The target is 7-carboxy-7-deazaguanine synthase from a Planctomycetota bacterium.

Target sequence: MDSGKGHLLEIFSSWQGEGPYAGLRQIFVRLSGCHLRCVYCDTPESWERAGAWTMNGQKRSNPTTVAETLDAIRSLGPHPSVSLTGGEPVIQAEFVREVALGVREMGMKTYLDTSGTLSDRLAVCADAIDIFAFDIKLPSWPGVRSDWDDVARCLGLARGREAFVKIVVMQDTREEDLARAARMVPPEMALILQLATPVNPSTVPPDGETLARLRRACGRDVSVMPQLHVIAGWK

Starting nanobody, numbered sequentially along the chain: DVQLQESGGGLVQAGGSLRLSCAASGSIFSNRQKGWWRQAPGKEREFVARIFGGLPPSLADSVKGRFTISIDSAENTLALQMNRLKPEDTAVYYCFAAFGGTYWGQGTQVTVSS

This is the structural model for those sequences.
Amino acid sequence: MDSGKGHLLEIFSSWQGEGPYAGLRQIFVRLSGCHLRCVYCDTPESWERAGAWTMNGQKRSNPTTVAETLDAIRSLGPHPSVSLTGGEPVIQAEFVREVALGVREMGMKTYLDTSGTLSDRLAVCADAIDIFAFDIKLPSWPGVRSDWDDVARCLGLARGREAFVKIVVMQDTREEDLARAARMVPPEMALILQLATPVNPSTVPPDGETLARLRRACGRDVSVMPQLHVIAGWK
Amino acid sequence: DVQLQESGGGLVQAGGSLRLSCAASGSIFSNRQKGWWRQAPGKEREFVARIFGGLPPSLADSVKGRFTISIDSAENTLALQMNRLKPEDTAVYYCFAAFGGTYWGQGTQVTVSS
């Protein structure tokens, strides 16, 4: 058996704050390491692989094993699902796959939060994922590189699966970038415009007029949501 | 585990209306996503409508303005109101419910004659 090791940032229990699963309890397994540097990222500490990770205020060494990760998950008790998130969890796709399979054995659903930009990596773990939450990144800002072919391939891997798409929008979001992303989303997948939470002065959520224009630019039904966990003050 | 059973299908003239109902053995609210797909002869199943968590209901472009999806919490049922039916709406209609896996009903036939 492959013992597989990975790099985490933290494991914790909370409520999902984004998308159509907002308000449901999840165990969050945040992996460390990301290939993107989004200006609106609210967890930049996850960009680099970390030497240690935390749970309940206690540090643990990286890399960590699949078994250690599953033990930590089990210690938090039953939840409807476990969110595999991070930086970009599929950078560590083999580790993610093994953790996800173990989560299923515990009777919990596996929820993957991914940028949808690494289709070959996603393919490695996709069979272990029950719910795909795509956070598609627009090329409107520095630190984001869009490979639209990779995005299309990732969405294709999730066709026929339980999946939805979130796109963060700001006052300066380009309509043409949003429109292109929206056209790629299969009609059966929900599309959510996620309002940016200000993390610095340049991260400005859209005003009402801008939001109306962005919604129209999508050319399909979309939903609009703030980050509920920010509003409610949960982690 | 949820068991789903559709009802309300039948034969109707073009321009007419039907109301489909989907009864659930467990609480329909326990699945975050629920809705309707349909399959016309010789075609793949296609999405019709859904309710998904707290989001507003979604409908396929081909049925917007004609179909309405709703939940009757007192009856624990999911409903699809279909108005101004067209021959191209002829299909088997399947209720579904999902949370990390999908439960399907057996389907109910809707036939729209010109």

All structures and outcomes here are computed predictions, and no affinity has been measured.

## Candidate 1: positions 56 and 100

The binder receives phenylalanine in place of Pro56 (CDR2) and lysine in place of Gly100 (CDR3). Pro56 grazes the target's Ser223, while the Gly100 backbone hydrogen-bonds to the target's Lys109 and Glu162. According to the model, the pair likely diminishes binding sharply. No reliable complex emerges. A lysine may crowd or repel Lys109, though either edit could be responsible.

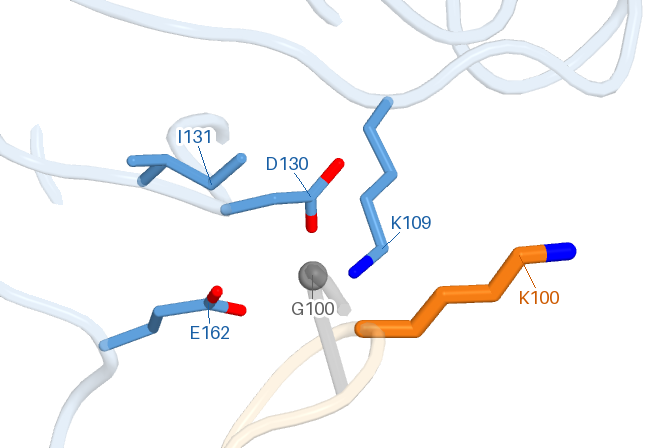
Lysine in place of Gly100 near target Lys109 and Glu162, with the old side chain gray, the new one orange and target residues blue. These views use one predicted model apiece and draw its polar contacts as dashes; the text follows the consensus of the predictions, so the two can differ.

## Candidate 2: positions 98 and 99

Arginine in place of Ala98 accompanies tryptophan in place of Phe99, both in CDR3. Ala98 brushes the target's Glu162, and Phe99 nestles among its Tyr21, Leu24, Pro80, Lys109 and Ile131. Relative to the running best, the edits make the predicted interaction much weaker. The binder's placement becomes uncertain, perhaps because the site cannot hold larger side chains.

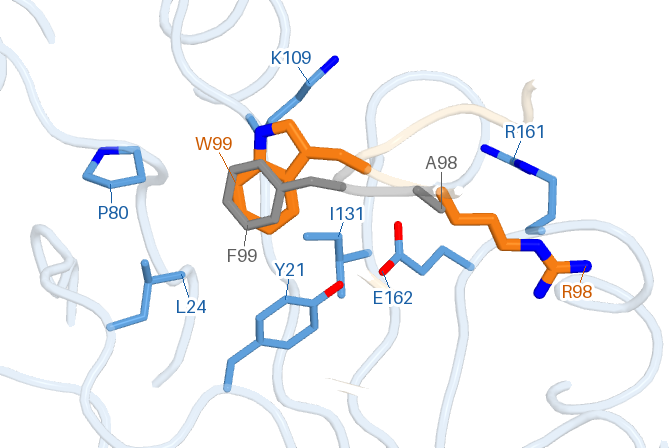
Arginine in place of Ala98 and tryptophan in place of Phe99, with target Tyr21, Leu24, Ile131 and Glu162.

## Candidate 3: positions 52 and 100

This candidate has valine in place of Phe52 (CDR2) and tyrosine in place of Gly100. Phe52 lies against the target's Pro20, Tyr21, Phe164 and Ala190, and Gly100 supplies its backbone bonds. The edited binder should bind far less avidly than the running best, by prediction. The model cannot settle on an arrangement. Valine would cover less of the nonpolar patch, and tyrosine may disturb CDR3.

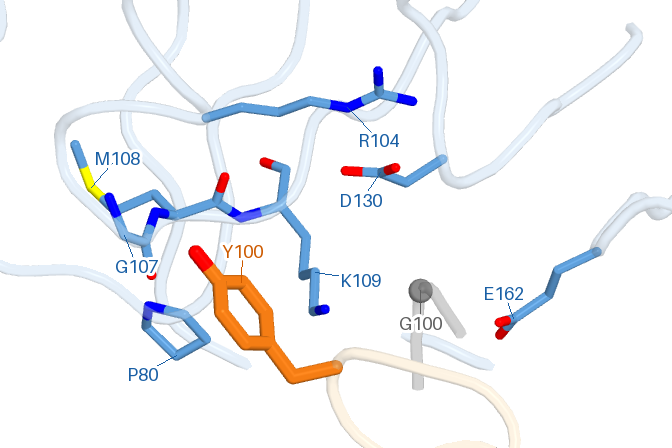
Tyrosine in place of Gly100, overlaid on the earlier pose near target Pro80, Lys109 and Glu162.

## Candidate 4: positions 56 and 100

Alanine goes in place of both Pro56, which skims the target's Ser223, and Gly100, which bonds to its Lys109 and Glu162. Were the binder to take on these edits, the predicted result would be a large loss of binding. No dependable contacts can be read. Position 100 may need glycine's small size or backbone freedom, but the loss of proline's rigidity could also matter.

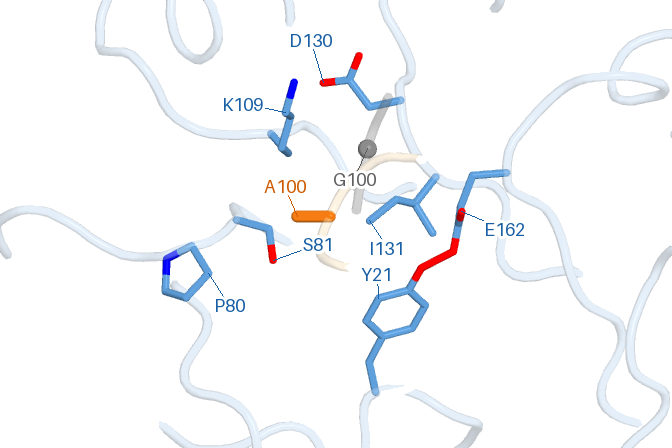
Alanine in place of Gly100, near target Lys109, Ile131 and Glu162.

## Candidate 5: positions 50 and 55

CDR2 takes threonine in place of Arg50 and arginine in place of Leu55. Arg50 hydrogen-bonds to the target's Glu188 backbone and rests on Ala190, close to the like-charged Arg220. Leu55 meets the target's Pro20, Ile192, Ser223 and Met225. The model indicates that these edits likely reduce binding greatly. It finds no convincing complex. Threonine is probably too short for the backbone bond, and arginine brings charge to a mostly nonpolar surface.

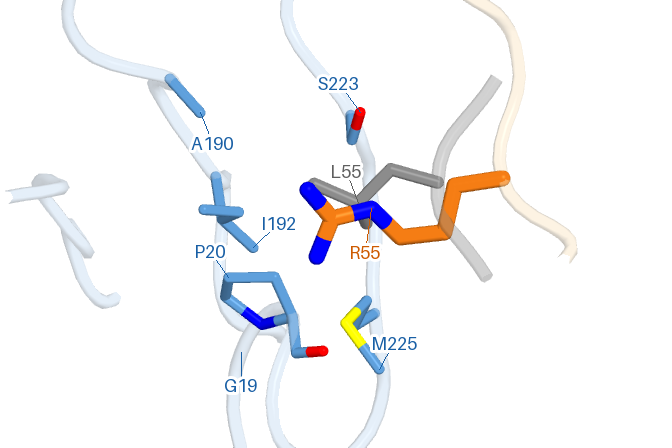
Arginine in place of Leu55, overlaid on the earlier pose beside target Pro20, Ile192 and Met225.

## Candidate 6: position 58

The single edit is arginine in place of Ser58, a CDR2 residue in light contact with the target's Asp221. Compared with the running best, it makes the predicted interaction weaker. Although arginine could in principle pair with Asp221, the docking becomes uncertain. Its bulk, or repulsion from the target's Arg220, may outweigh that attraction.

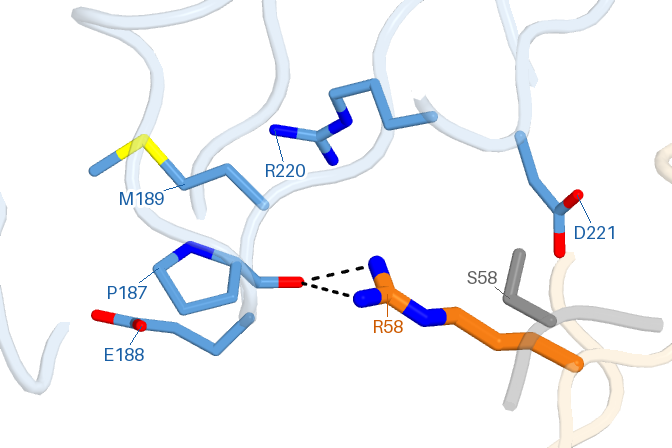
Arginine in place of Ser58, near target Glu188, Arg220 and Asp221.

## Candidate 7: positions 52 and 99

Glycine in place of Phe52 comes with proline in place of Phe99. These binder rings both touch the target's Tyr21, with Phe52 also reaching Phe164 and Phe99 reaching Leu24 and Ile131. This binder is expected to bind much less avidly than the running best. No stable placement is found, probably because considerable nonpolar contact is removed. Proline may also distort CDR3.

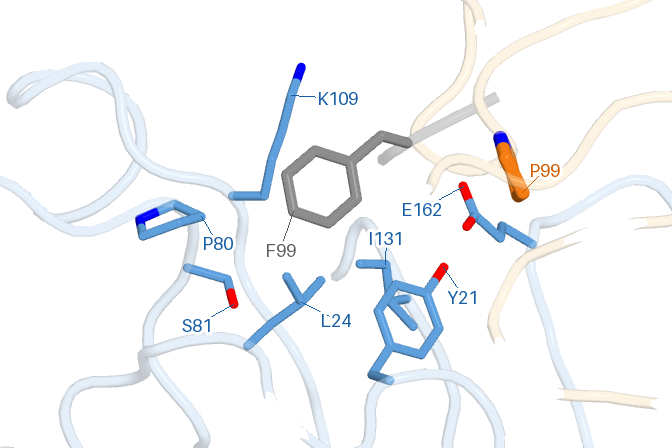
Proline in place of Phe99, overlaid on the earlier pose among target Tyr21, Leu24, Pro80 and Ile131.

## Candidate 8: position 32

CDR1 receives valine in place of Arg32, which leans on the target's Tyr21 and hydrogen-bonds to the Ala22 backbone. Adopting this edit would bring a large predicted loss of binding. The model no longer positions the binder reliably. Valine cannot make that side-chain bond and has less reach, which may matter in this otherwise unchanged binder.

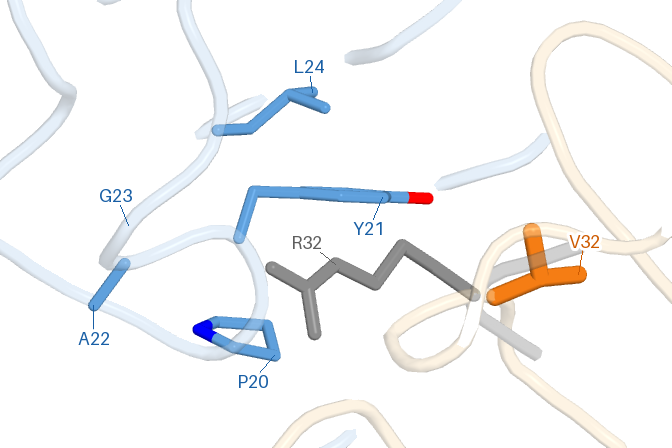
Valine in place of Arg32, near target Tyr21, Ala22 and Leu24.

## Candidate 9: positions 32 and 52

The edits are isoleucine in place of Arg32 and tryptophan in place of Phe52. The old residues both touch the target's Tyr21, with Arg32 bonding to Ala22 and Phe52 covering Pro20, Phe164 and Ala190. From what the model says, the pair likely enhances binding, and both edits are carried forward.

Trp52 keeps the phenylalanine's contacts, adds the target's Glu162 and hydrogen-bonds to Tyr21. Ile32 only grazes Tyr21, and the binder's Leu55 loses contact with Ser223. Arg32 is therefore replaceable in this setting. The larger ring plausibly compensates, though neither edit is tested alone.

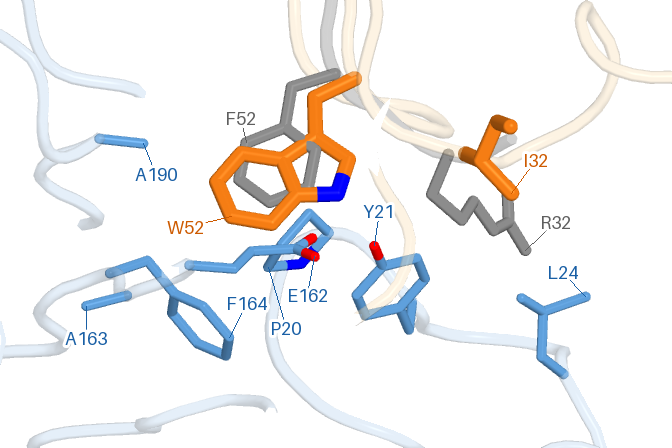
Tryptophan in place of Phe52 and isoleucine in place of Arg32, with target Pro20, Tyr21, Glu162 and Phe164.

## Candidate 10: position 54

CDR2 takes valine in place of Gly54, which only brushes the target's Pro20. Relative to the running best, this edit makes the predicted interaction stronger, and it is kept. Val54 sits against the target's Pro20 and Met225 and forms a backbone-to-backbone hydrogen bond with Pro20. The binder's Trp52 also gains a bond to Glu162. Valine likely fills unused nonpolar space and may steady the loop.

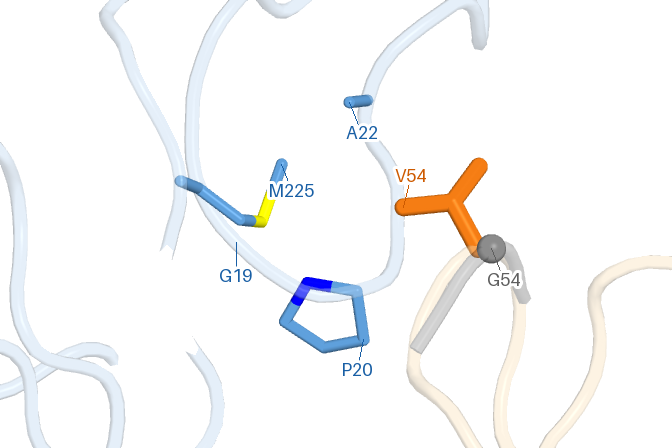
Valine in place of Gly54, beside target Pro20 and Met225.

## Candidate 11: positions 55 and 59

Phenylalanine in place of Leu55 joins tryptophan in place of Leu59, both in CDR2. Leu55 contacts the target's Pro20 and Ile192, while Leu59 skims its Asp221. The edited binder is predicted to bind far less avidly than the running best.

Phe55 extends to the target's Gly19, Ser223 and Met225, and Trp59 remains peripheral. The binder's Ala98 gains a backbone bond to Tyr21, but its Trp52 loses bonds to Tyr21 and Glu162, and its Gln33 loses one to Glu162. The added bulk may shift the binder away from these polar partners.

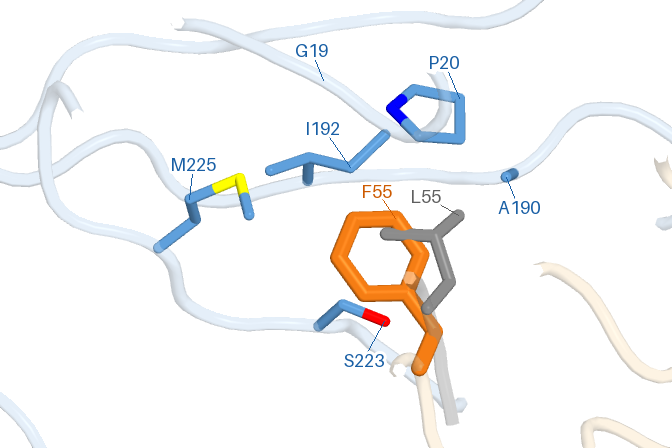
Phenylalanine in place of Leu55, among target Gly19, Pro20, Ile192, Ser223 and Met225.

## Candidate 12: positions 59 and 98

The binder receives valine in place of Leu59 and serine in place of Ala98. Leu59 lightly touches the target's Asp221, and Ala98 its Tyr21 and Glu162. Were the binder to take on both, the predicted result would be an improvement in binding, so both are retained.

Ser98 hydrogen-bonds to Glu162, while Val59 makes no lasting contact. The binder's Gln33 and Trp52 give up bonds to Glu162, its Lys64 loses a salt bridge to Asp221, and its Arg50 comes near Arg220. A small hydroxyl plausibly suits the carboxylate, but these mixed changes do not fully explain the gain.

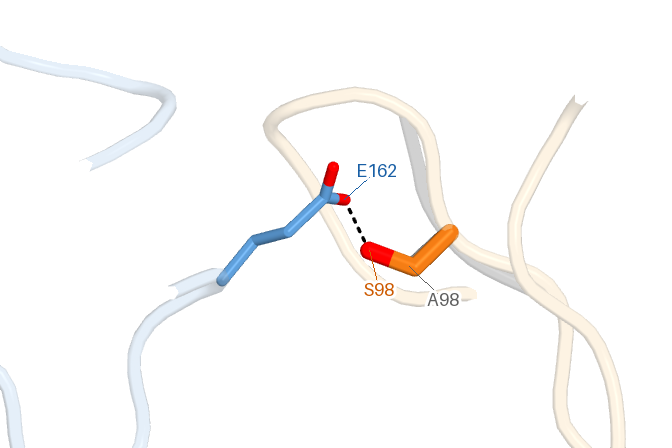
Serine in place of Ala98, beside target Glu162.

## Candidate 13: position 30

CDR1 takes aspartate in place of Ser30, which has no persistent contact with the target. By the model's account, the edit likely has no appreciable effect on binding, and it is not kept. Asp30 also stays clear of the target, so its charge presumably finds no partner.

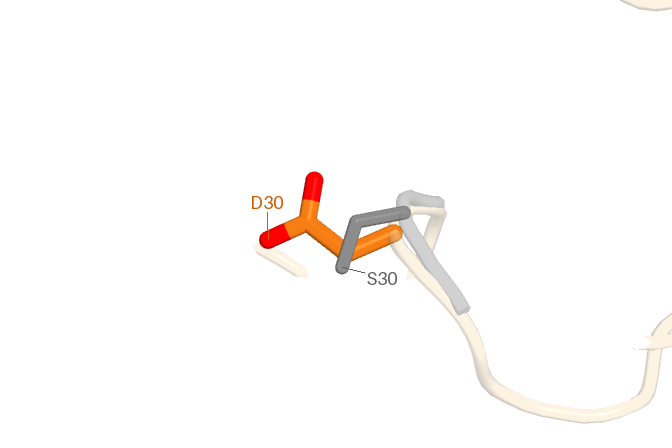
Aspartate in place of Ser30, with no target residue close enough to draw.

## Candidate 14: position 52

The edit is tyrosine in place of Trp52, which covers the target's Pro20, Tyr21, Glu162, Ala163, Phe164 and Ala190 and hydrogen-bonds to Tyr21. Against the running best, the predicted interaction is neither clearly stronger nor weaker, and Trp52 stays.

Tyr52 keeps these contacts except Ala163 and bonds to Glu162 instead of Tyr21. The binder's Val54 loses Met225, and its Phe99 loses a backbone bond to Glu162. Either aromatic ring with a hydrogen-bond donor appears to suit the site.

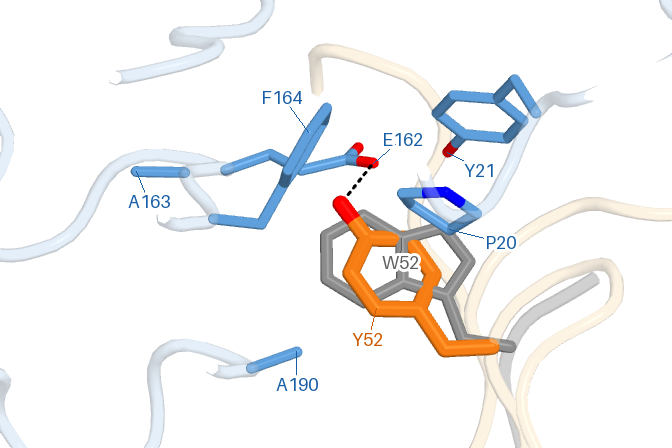
Tyrosine in place of Trp52, among target Pro20, Tyr21, Glu162 and Phe164.

## Candidate 15: positions 31 and 50

Phenylalanine in place of Asn31 (CDR1) accompanies histidine in place of Arg50. Asn31 grazes the target's Tyr21, while Arg50 bonds to its Glu188 backbone and lies on Ala190. This binder is expected to bind much less avidly than the running best.

Phe31 finds no regular partner, and His50 just reaches Glu188. The binder's Trp52, Val54 and Ser58 lose contacts with Glu162, Met225 and Asp221, respectively. Its Ile32 settles against Tyr21 and Leu24, and its Lys64 regains the Asp221 salt bridge. Histidine seems too short to anchor CDR2 as arginine does.

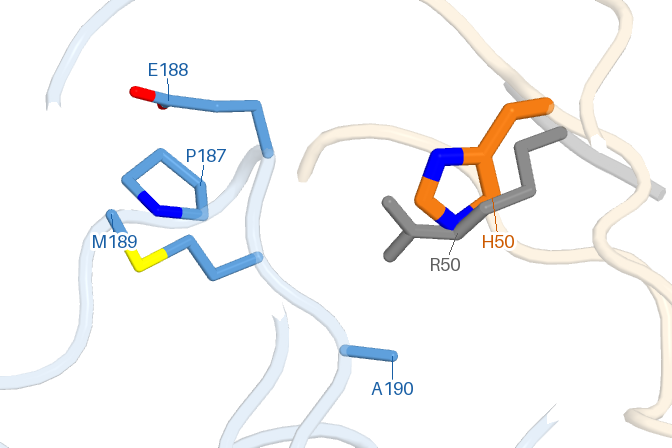
Histidine in place of Arg50, near target Glu188 and Ala190.

## Candidate 16: positions 31 and 52

Phenylalanine in place of Asn31 is combined with tyrosine in place of Trp52. Asn31 brushes the target's Tyr21, and Trp52 bonds to it while covering the patch around Phe164. Taking on these edits would leave predicted binding about unchanged, and neither is kept.

Phe31 again has no steady contact. Tyr52 bonds to Glu162 and leaves Tyr21, which the binder's Ile32 now meets, while the Phe99 backbone bond moves from Glu162 to Lys109. The apparent tolerance of Phe31 points to His50 as the likelier cause of the previous candidate's loss.

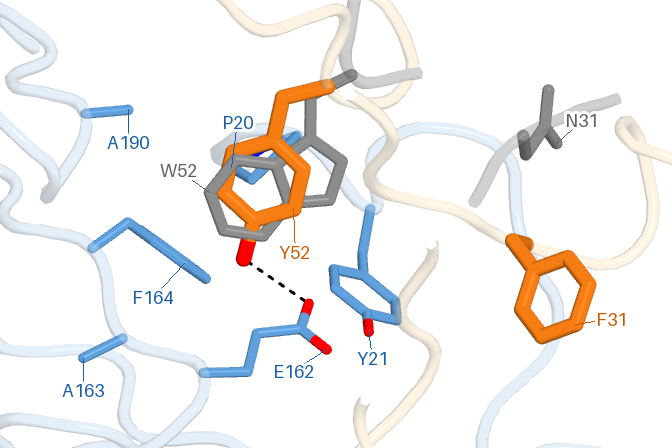
Tyrosine in place of Trp52 and phenylalanine in place of Asn31, with target Pro20, Tyr21, Glu162 and Phe164.

## The final design

The overall best is candidate 12, carrying Ile32, Trp52, Val54, Val59 and Ser98. It has a confidently modelled interface and is predicted to bind far better than the starting nanobody.

Final sequence: DVQLQESGGGLVQAGGSLRLSCAASGSIFSNIQKGWWRQAPGKEREFVARIWGVLPPSVADSVKGRFTISIDSAENTLALQMNRLKPEDTAVYYCFASFGGTYWGQGTQVTVSS

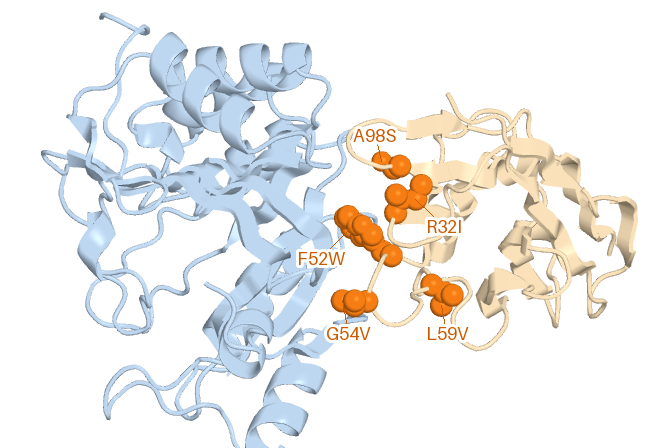
The final complex, with the target pale blue, the binder pale orange and side chains that differ from the start as orange spheres.

The predictions favor aromatic residues on either side of the target's Tyr21: tryptophan or tyrosine at binder position 52, over Pro20, Phe164 and Ala190, and phenylalanine at 99, against Leu24, Pro80, Lys109 and Ile131. They favor moderate aliphatic side chains at 54 and 55, with valine meeting the target's Pro20, Ala22 and Met225 and leucine meeting Pro20 and Ile192.

The favored polar contacts join the target's Glu162 to the binder's Ser98 and the backbones of Phe99 and Gly100, and the target's Asp221 to Ser58. The binder's long Arg50 reaches the target's Glu188 backbone, while framework residues Trp37 and Phe47 rest against that same glutamate. Binder positions 30 and 31 appear to contribute little.

The predictions disfavor arginine at 58 and valine alone at 32. They also argue against shortening Arg50, shrinking the ring at 52, enlarging Leu55, placing arginine at 98, or replacing Pro56, Phe99 or Gly100, although these cautions rest on paired edits whose effects are not separated.